Researcher: The surface this nanobody covers, on a glutaredoxin domain-containing protein from Pentapetalae, spans strand residues and neighbouring helices and loops, mixing hydrophobic and charged side chains.

The target sequence is: MESVMKLGGESPVVIFTKSNCCISHSIETLIRSFGANPTIYELDELSNGMEMEKALVELGCKPSVPAVFIGKELVGGSNEIMSLNLRGNKLKQLLIRAKAIWV

The starting nanobody is: DVQLVESGGGLVQPGGSLRLSCAASGFTISSYTSGWFRQAPGKEREFIGAINSGSGNTFYAVSVKGRFTISRDNSKNTLYLQMNSLRPEDTAVYYCAATSFSVLMSQDIADYWGQGTLVTVSS

A model of the two together, with the target as the first chain:
Amino acid sequence: MESVMKLGGESPVVIFTKSNCCISHSIETLIRSFGANPTIYELDELSNGMEMEKALVELGCKPSVPAVFIGKELVGGSNEIMSLNLRGNKLKQLLIRAKAIWV
Amino acid sequence: DVQLVESGGGLVQPGGSLRLSCAASGFTISSYTSGWFRQAPGKEREFIGAINSGSGNTFYAVSVKGRFTISRDNSKNTLYLQMNSLRPEDTAVYYCAATSFSVLMSQDIADYWGQGTLVTVSS
Repeated sequence: MESVMKLGGESPVVIFTKSNCCISHSIETLIRSFGANPTIYELDELSNGMEMEKALVELGCKPSVPAVFIGKELVGGSNEIMSLNLRGNKLKQLLIRAKAIWV
Repeated sequence: DVQLVESGGGLVQPGGSLRLSCAASGFTISSYTSGWFRQAPGKEREFIGAINSGSGNTFYAVSVKGRFTISRDNSKNTLYLQMNSLRPEDTAVYYCAATSFSVLMSQDIADYWGQGTLVTVSS
């Protein structure tokens, strides 16, 4: 739990993924399309990746990845990100508030 | 017709305890991921903790872990926040929130909010 929160808080946007996750690539592409530069952690390449995956599931991530932090807070996975994107400019506003992008 | 109503706020001395209630109407609280946020004067709204709808797992912000406990009473359709070992830094307006999604840490994911209840911790 502490490792996920530490890494998730290191930059304005952090995405936890696995090297083979196509859905995570789509989410990354969406976030980059706003001009943000997410930090990517591939859990299958981290020594404590399985512990962090369990923590993401305990936080409610279903599936465990992609898991997106914006402004040091877990937003969620693809469903949550897509919902914010479809609710007017909520995803953009969140990225601006987190200083991940500038307008 | 959906409503969340907080109660139980007030003035408390440092080291004291207080229990907040959040009565839900118009939906079943146990079917939603729900939790608590707070906003101190001049600060942004801060996540406190949540309880997941499916698993019933609880998660707490580091600032309150070990001192605060979230529970719910399904027969009363009510969410609780038990606050122990209160500090002046815990002074804030406390809000309950609920989401139809499975994760509730970002305020932007919350679908429903209460009006807030003020907690003041002062000697």

How do they meet?

Modeller: The binder's CDR2 lies against target Met1, Met5, Glu58 and Leu59. Its CDR3 crosses the target strand from Glu73 to Gly76 and the helix around Glu80, forming salt bridges with target Arg87 and Arg97. Numbering is sequential along each chain, not by an antibody scheme. Every structure and outcome here is computed, not measured in an assay. Each candidate is compared with the parent sequence, the best design up to that point.

Researcher: What does Met105Tyr in CDR3 do?

Modeller: It ranks far worse. Methionine rests against target Met5, Glu73 and Leu74, whereas the tyrosine candidate has no reliable predicted placement. A rigid ring may fit poorly in this setting, but there are no new contacts to confirm that.

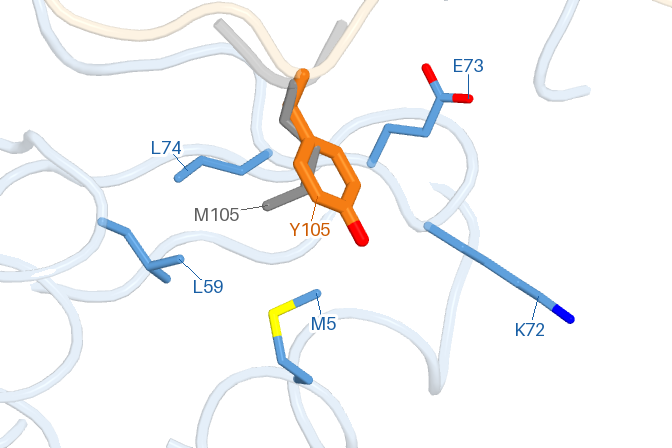
Met105Tyr, with the old side chain gray, the new one orange, and target residues including Met5, Glu73 and Leu74 blue. Dashes in these pictures mark polar contacts in a single prediction; the discussion ignores those that don't recur across predictions.

Researcher: And Phe101Tyr, in the same loop?

Modeller: It is predicted to be harmless, ranking about the same, so phenylalanine stays. Either ring lies against target Asn79, Glu80 and Ser83. Tyrosine adds a hydrogen bond to Ser83, and its binder neighbours gain bonds to Glu80, perhaps only repaying the cost of displacing water.

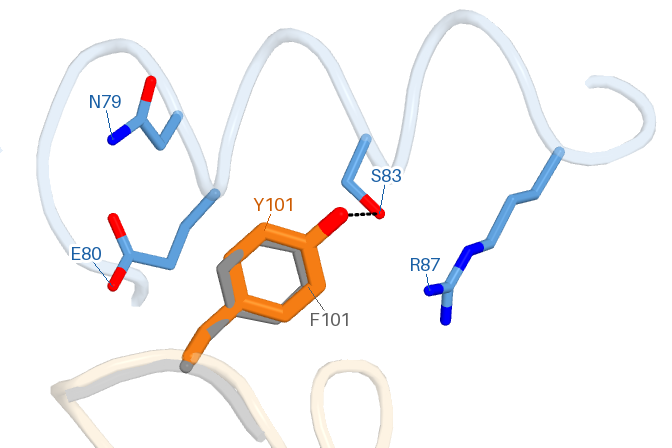
Phe101Tyr beside target Asn79, Glu80, Ser83 and Arg87.

Researcher: What about Asn57Phe in CDR2, with Met105Tyr and Ser106Ile in CDR3?

Modeller: This candidate ranks better and becomes the parent sequence. Where Asn57 only grazes target Glu58, Phe57 covers target Met1, Glu58 and Leu59. Ile106 keeps serine's contact with target Val75 and adds Glu73 and Leu94. Tyr105 sits against target Leu59 and Leu74, hydrogen bonding to the Leu59 backbone. Greater hydrophobic burial is a plausible reason, though no single substitution can take the credit. Since Met105Tyr alone ranks far worse, its surroundings seem to matter.

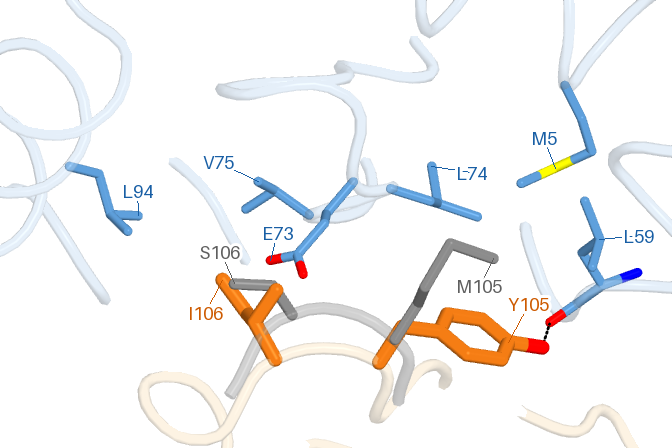
Met105Tyr and Ser106Ile among target Leu59, Glu73, Leu74, Val75 and Leu94.

Researcher: How does Ser102Asn in CDR3 fare?

Modeller: The candidate is predicted to bind more tightly, and it is carried forward. Serine hydrogen bonds to target Glu80 and the Gly60 backbone. Asparagine bonds instead to the target Lys62 backbone, while the binder's main chain still holds Glu80. The longer amide may reach this target loop more comfortably.

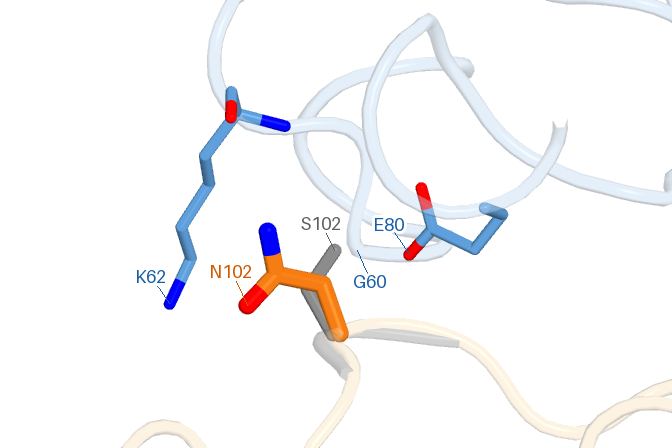
Ser102Asn with target Gly60, Lys62 and Glu80.

Researcher: Suppose Asn52Val in CDR2 comes with Phe101Gln and Val103Phe in CDR3.

Modeller: Together they rank far worse, with no dependable bound structure. In the parent sequence, Asn52 bonds to the backbone of target Glu58 and Leu59, Phe101 covers the helix around target Glu80, and Val103 fits against target Gly60 and Glu80. Valine's side chain cannot hydrogen bond, glutamine lacks the ring, and phenylalanine may crowd position 103. Any of these could be responsible.

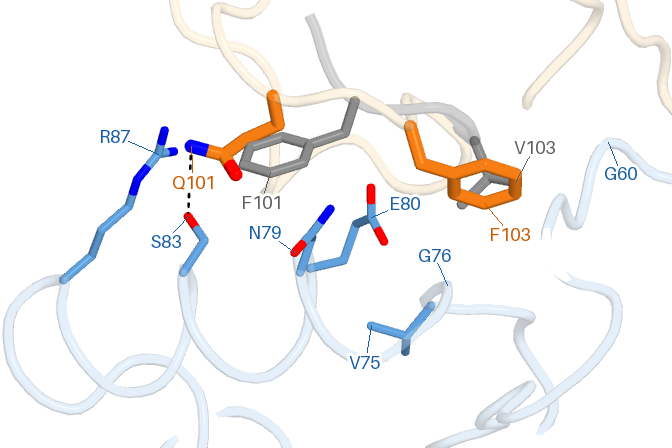
Val103Phe and Phe101Gln near target Gly60, Asn79, Glu80 and Ser83.

Researcher: What happens with Phe57Tyr, Phe101Ala and Ile106Asn?

Modeller: Predicted binding is much weaker. Tyr57 keeps target Glu58 and Leu59 but loses Met1, Ala101 reaches only target Glu80, and Asn106 leaves the strand, merely brushing target Leu84 and Leu94. Binder Asp108 also loses its salt bridge to target Arg97. Thinner hydrophobic packing probably contributes, but the effects cannot be separated.

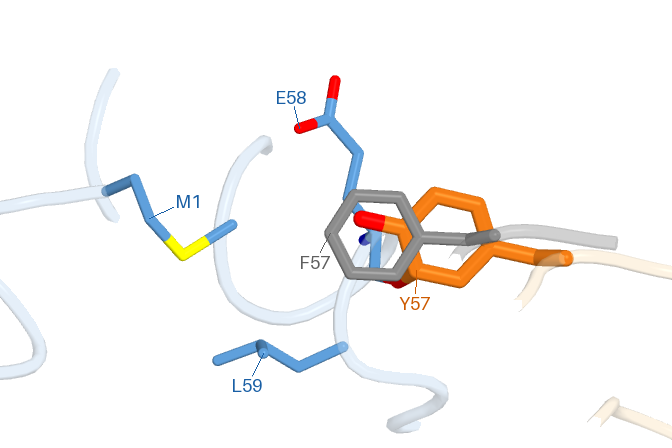
Phe57Tyr beside target Met1, Glu58 and Leu59.

Researcher: And the binder's Phe59Lys, in CDR2?

Modeller: It is predicted to be very harmful. Lysine forms a salt bridge with target Glu73 but gives up the ring's contacts with target Met5 and Leu59. Binder Asn52 and Asn102 lose hydrogen bonds too. The charge pair apparently cannot replace a cover over this hydrophobic patch.

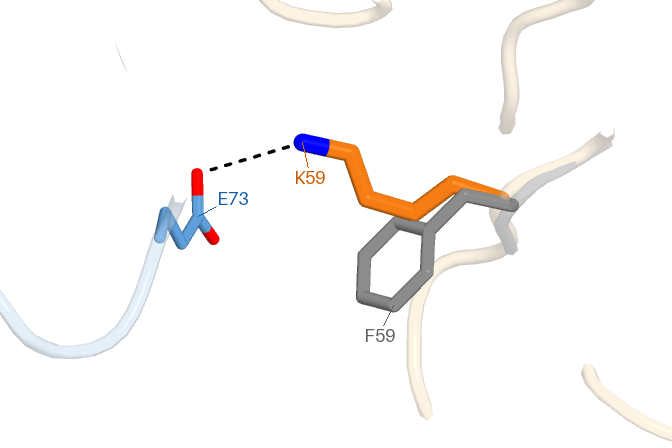
Phe59Lys and target Glu73, with the old binder laid onto the new pose.

Researcher: What comes of Asp108Glu in CDR3?

Modeller: It is predicted to be helpful and joins the parent sequence. Both acids form a salt bridge with target Arg97, so the contacts don't explain the gain. The extra methylene might allow better geometry.

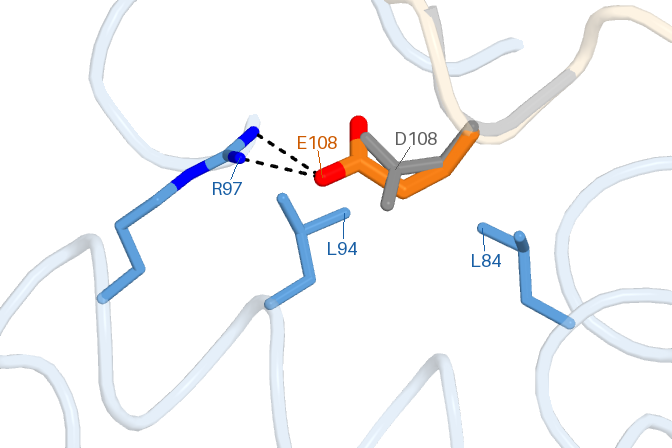
Asp108Glu with target Leu84, Leu94 and Arg97.

Researcher: How about Ser at 102 again, as Asn102Ser, alongside Tyr105Gln and Ile109Leu, all in CDR3?

Modeller: That candidate ranks worse. Ser102 bonds to the backbone of target Gly60 rather than Lys62. Gln105 touches target Leu74 and bonds to its backbone, but releases target Leu59, as do binder Asn52 and Phe57. Leu109 meets target Glu80 and Leu84 just as isoleucine does. Loosening around Leu59 may be the cost, though no substitution is isolated.

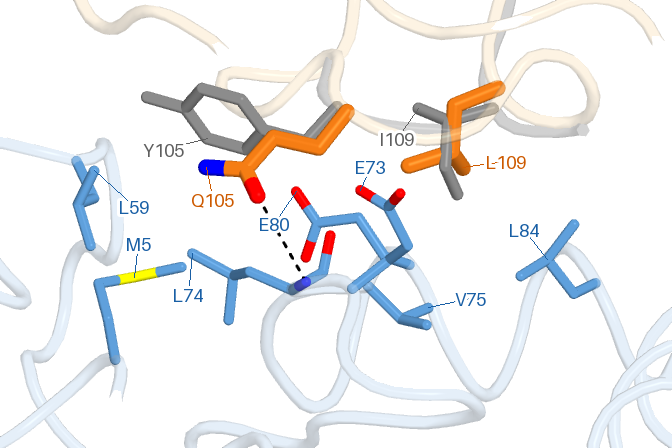
Tyr105Gln and Ile109Leu among target Leu59, Leu74, Glu80 and Leu84.

Researcher: And Ile109Leu paired with Asp111Ile, also in CDR3?

Modeller: The pair ranks better, and both are kept. Leu109 preserves the contacts with target Glu80 and Leu84. Ile111 gives up aspartate's salt bridge to target Arg87 and finds no lasting partner. Binder Phe101 also loses target Asn79, and Asn102 its bond to target Lys62. These contacts don't account for the improvement, but they suggest the Arg87 bridge is dispensable here.

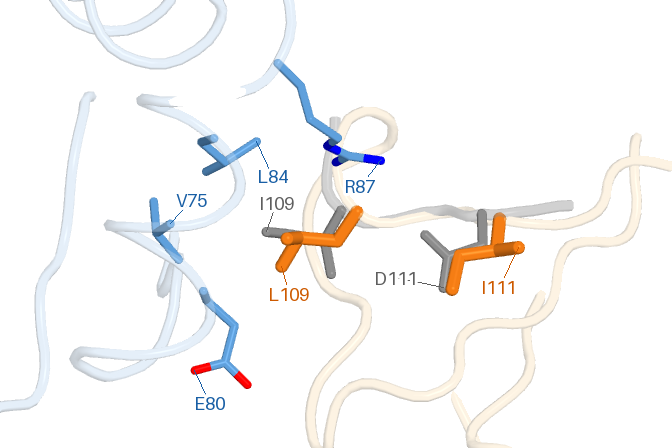
Ile109Leu and Asp111Ile near target Val75, Glu80, Leu84 and Arg87.

Researcher: What does Ile106Val do?

Modeller: Predicted binding is about unchanged, and isoleucine remains. Valine holds target Glu73 and Val75 but falls short of Leu94, which suggests the strand contacts matter more at this position.

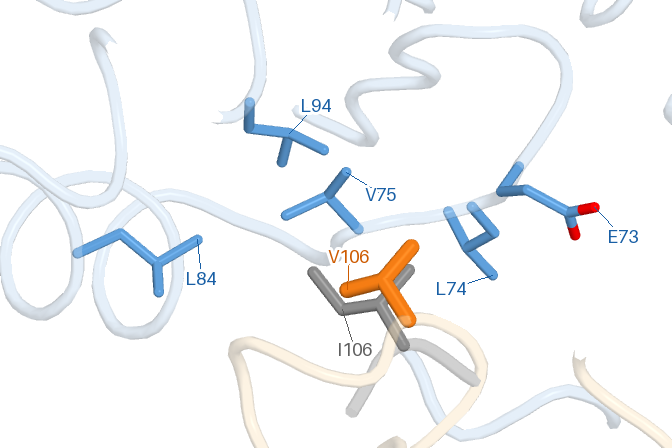
Ile106Val beside target Glu73, Val75 and Leu94.

Researcher: What about Phe57Arg?

Modeller: It is predicted to bind much more weakly. Arginine retains target Glu58, without a salt bridge, and loses Met1 and Leu59. Nearby, binder Asn52 loses its bonds to the target backbone, and binder Phe59 slips off target Met5. The hydrophobic ring seems to help seat CDR2 as a whole.

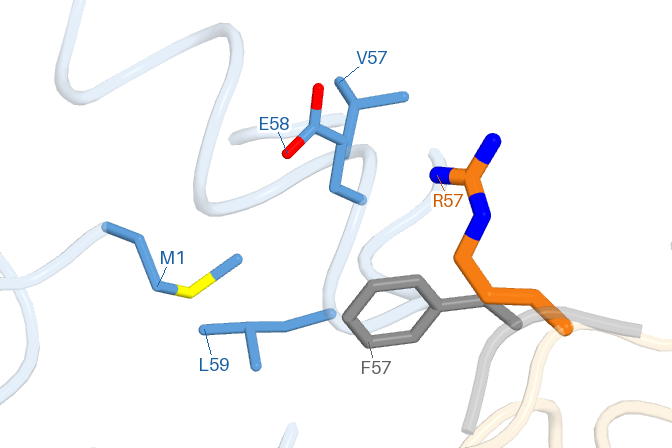
Phe57Arg with target Met1, Val57, Glu58 and Leu59.

Researcher: And Phe57His?

Modeller: It ranks worse. Histidine likewise touches only target Glu58, although binder Asn52 keeps its bonds and Asn102 regains one to target Lys62. A smaller, more polar ring appears to be a poor match for target Met1 and Leu59.

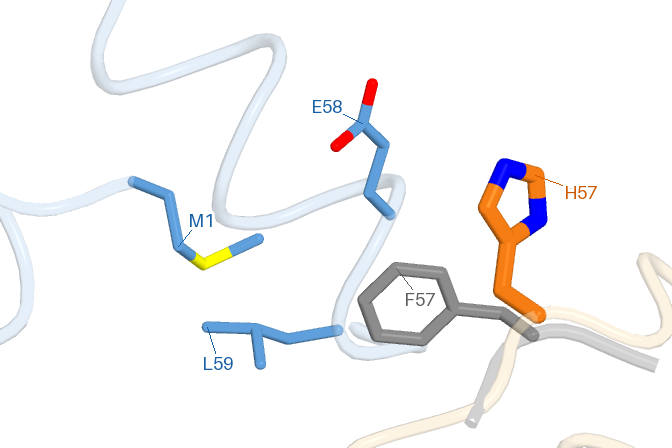
Phe57His beside target Met1, Glu58 and Leu59.

Researcher: How does Ile106Lys fare?

Modeller: This substitution is predicted to be very harmful. Lysine keeps target Glu73 and Val75, adding a salt bridge to Glu73 and a hydrogen bond to the target Ile70 backbone. It loses target Leu94, but valine does so without penalty. A likelier cause is the cost of partly burying a charge.

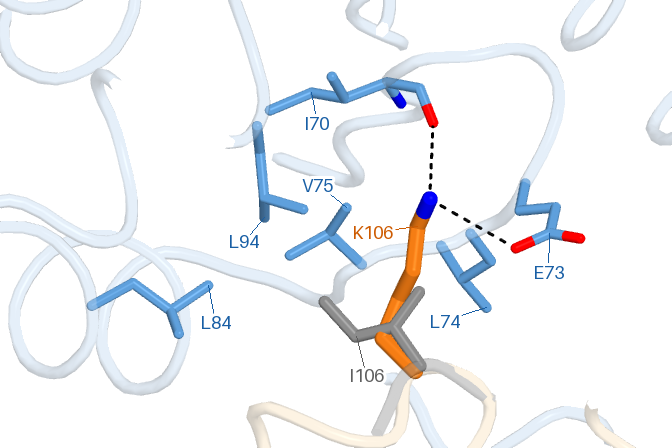
Ile106Lys among target Ile70, Glu73, Val75 and Leu94.

Researcher: What happens with Glu108Val?

Modeller: It ranks far worse, and the binder's placement becomes uncertain. In the current parent sequence, Glu108 lies along target Lys90 and Leu94, pairs with Arg97, and bonds through its own backbone to target Arg87. Valine has neither the charge nor the reach, which may explain the drop.

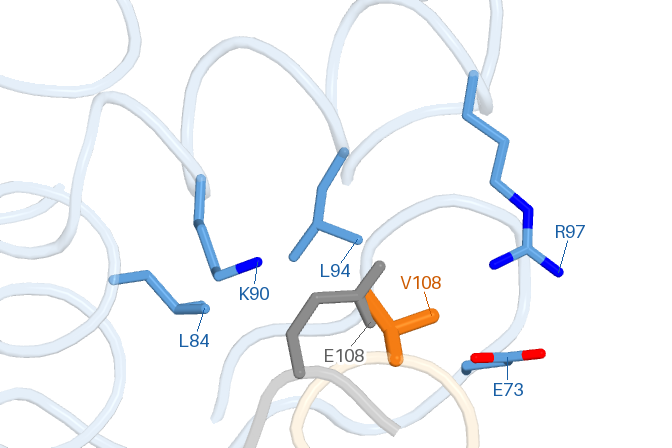
Glu108Val near target Lys90, Leu94 and Arg97.

Researcher: And Phe57His, Tyr105Asp and Ile106Arg together?

Modeller: The candidate is predicted to bind far more weakly, with no trustworthy arrangement to inspect. The replaced side chains cover target Met1, Leu59, Leu74, Val75 and Leu94, a surface probably ill suited to polar or charged groups. Phe57His is unfavorable alone, but the share of the others is unknown.

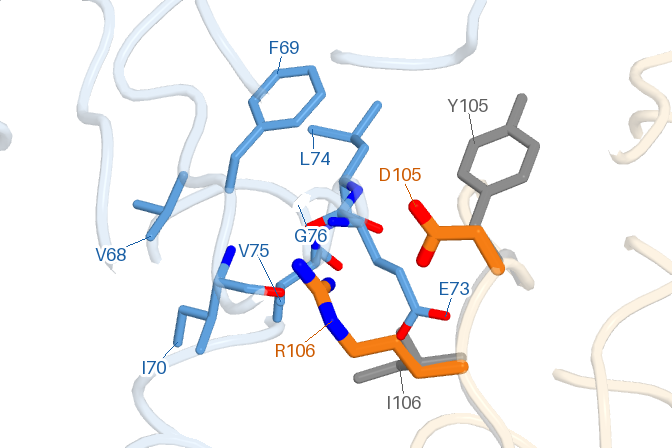
Ile106Arg and Tyr105Asp near target Glu73, Leu74 and Val75, with the candidate laid onto the parent sequence's pose.

Researcher: Which design is best overall?

Modeller: It carries Asn57Phe, Ser102Asn, Met105Tyr, Ser106Ile, Asp108Glu, Ile109Leu and Asp111Ile. It ranks far better than the start, and its interface is predicted with confidence.

Its sequence is: DVQLVESGGGLVQPGGSLRLSCAASGFTISSYTSGWFRQAPGKEREFIGAINSGSGFTFYAVSVKGRFTISRDNSKNTLYLQMNSLRPEDTAVYYCAATSFNVLYIQELAIYWGQGTLVTVSS

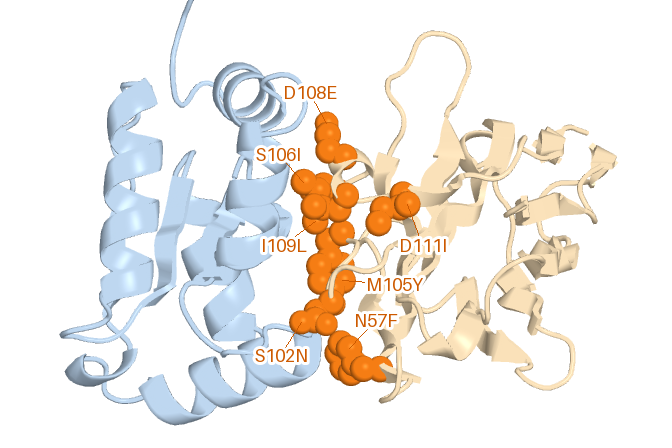
The whole final complex, with the target pale blue, the binder pale orange, and side chains that differ from the start as orange spheres.

Researcher: So what does this target want from a binder?

Modeller: The predictions favor hydrophobic cover, edged with polar anchors. In CDR2, that means phenylalanines at 57 and 59 over target Met1, Met5 and Leu59, with Asn52 bonding to the target backbone. In CDR3, they favor isoleucine or valine at 106 on the target strand, glutamate at 108 facing target Arg97, and asparagine over serine at 102. Either phenylalanine or tyrosine suits 101. Binder Val103 and Leu109 complete the packing, though neither is tested alone, and Tyr105 is favored only in company with Phe57 and Ile106. Position 111 appears not to need an acid.

The predictions argue against removing the acid at 108, putting histidine at 57, or placing a positive charge at 57, 59 or 106, even where it gains a salt bridge.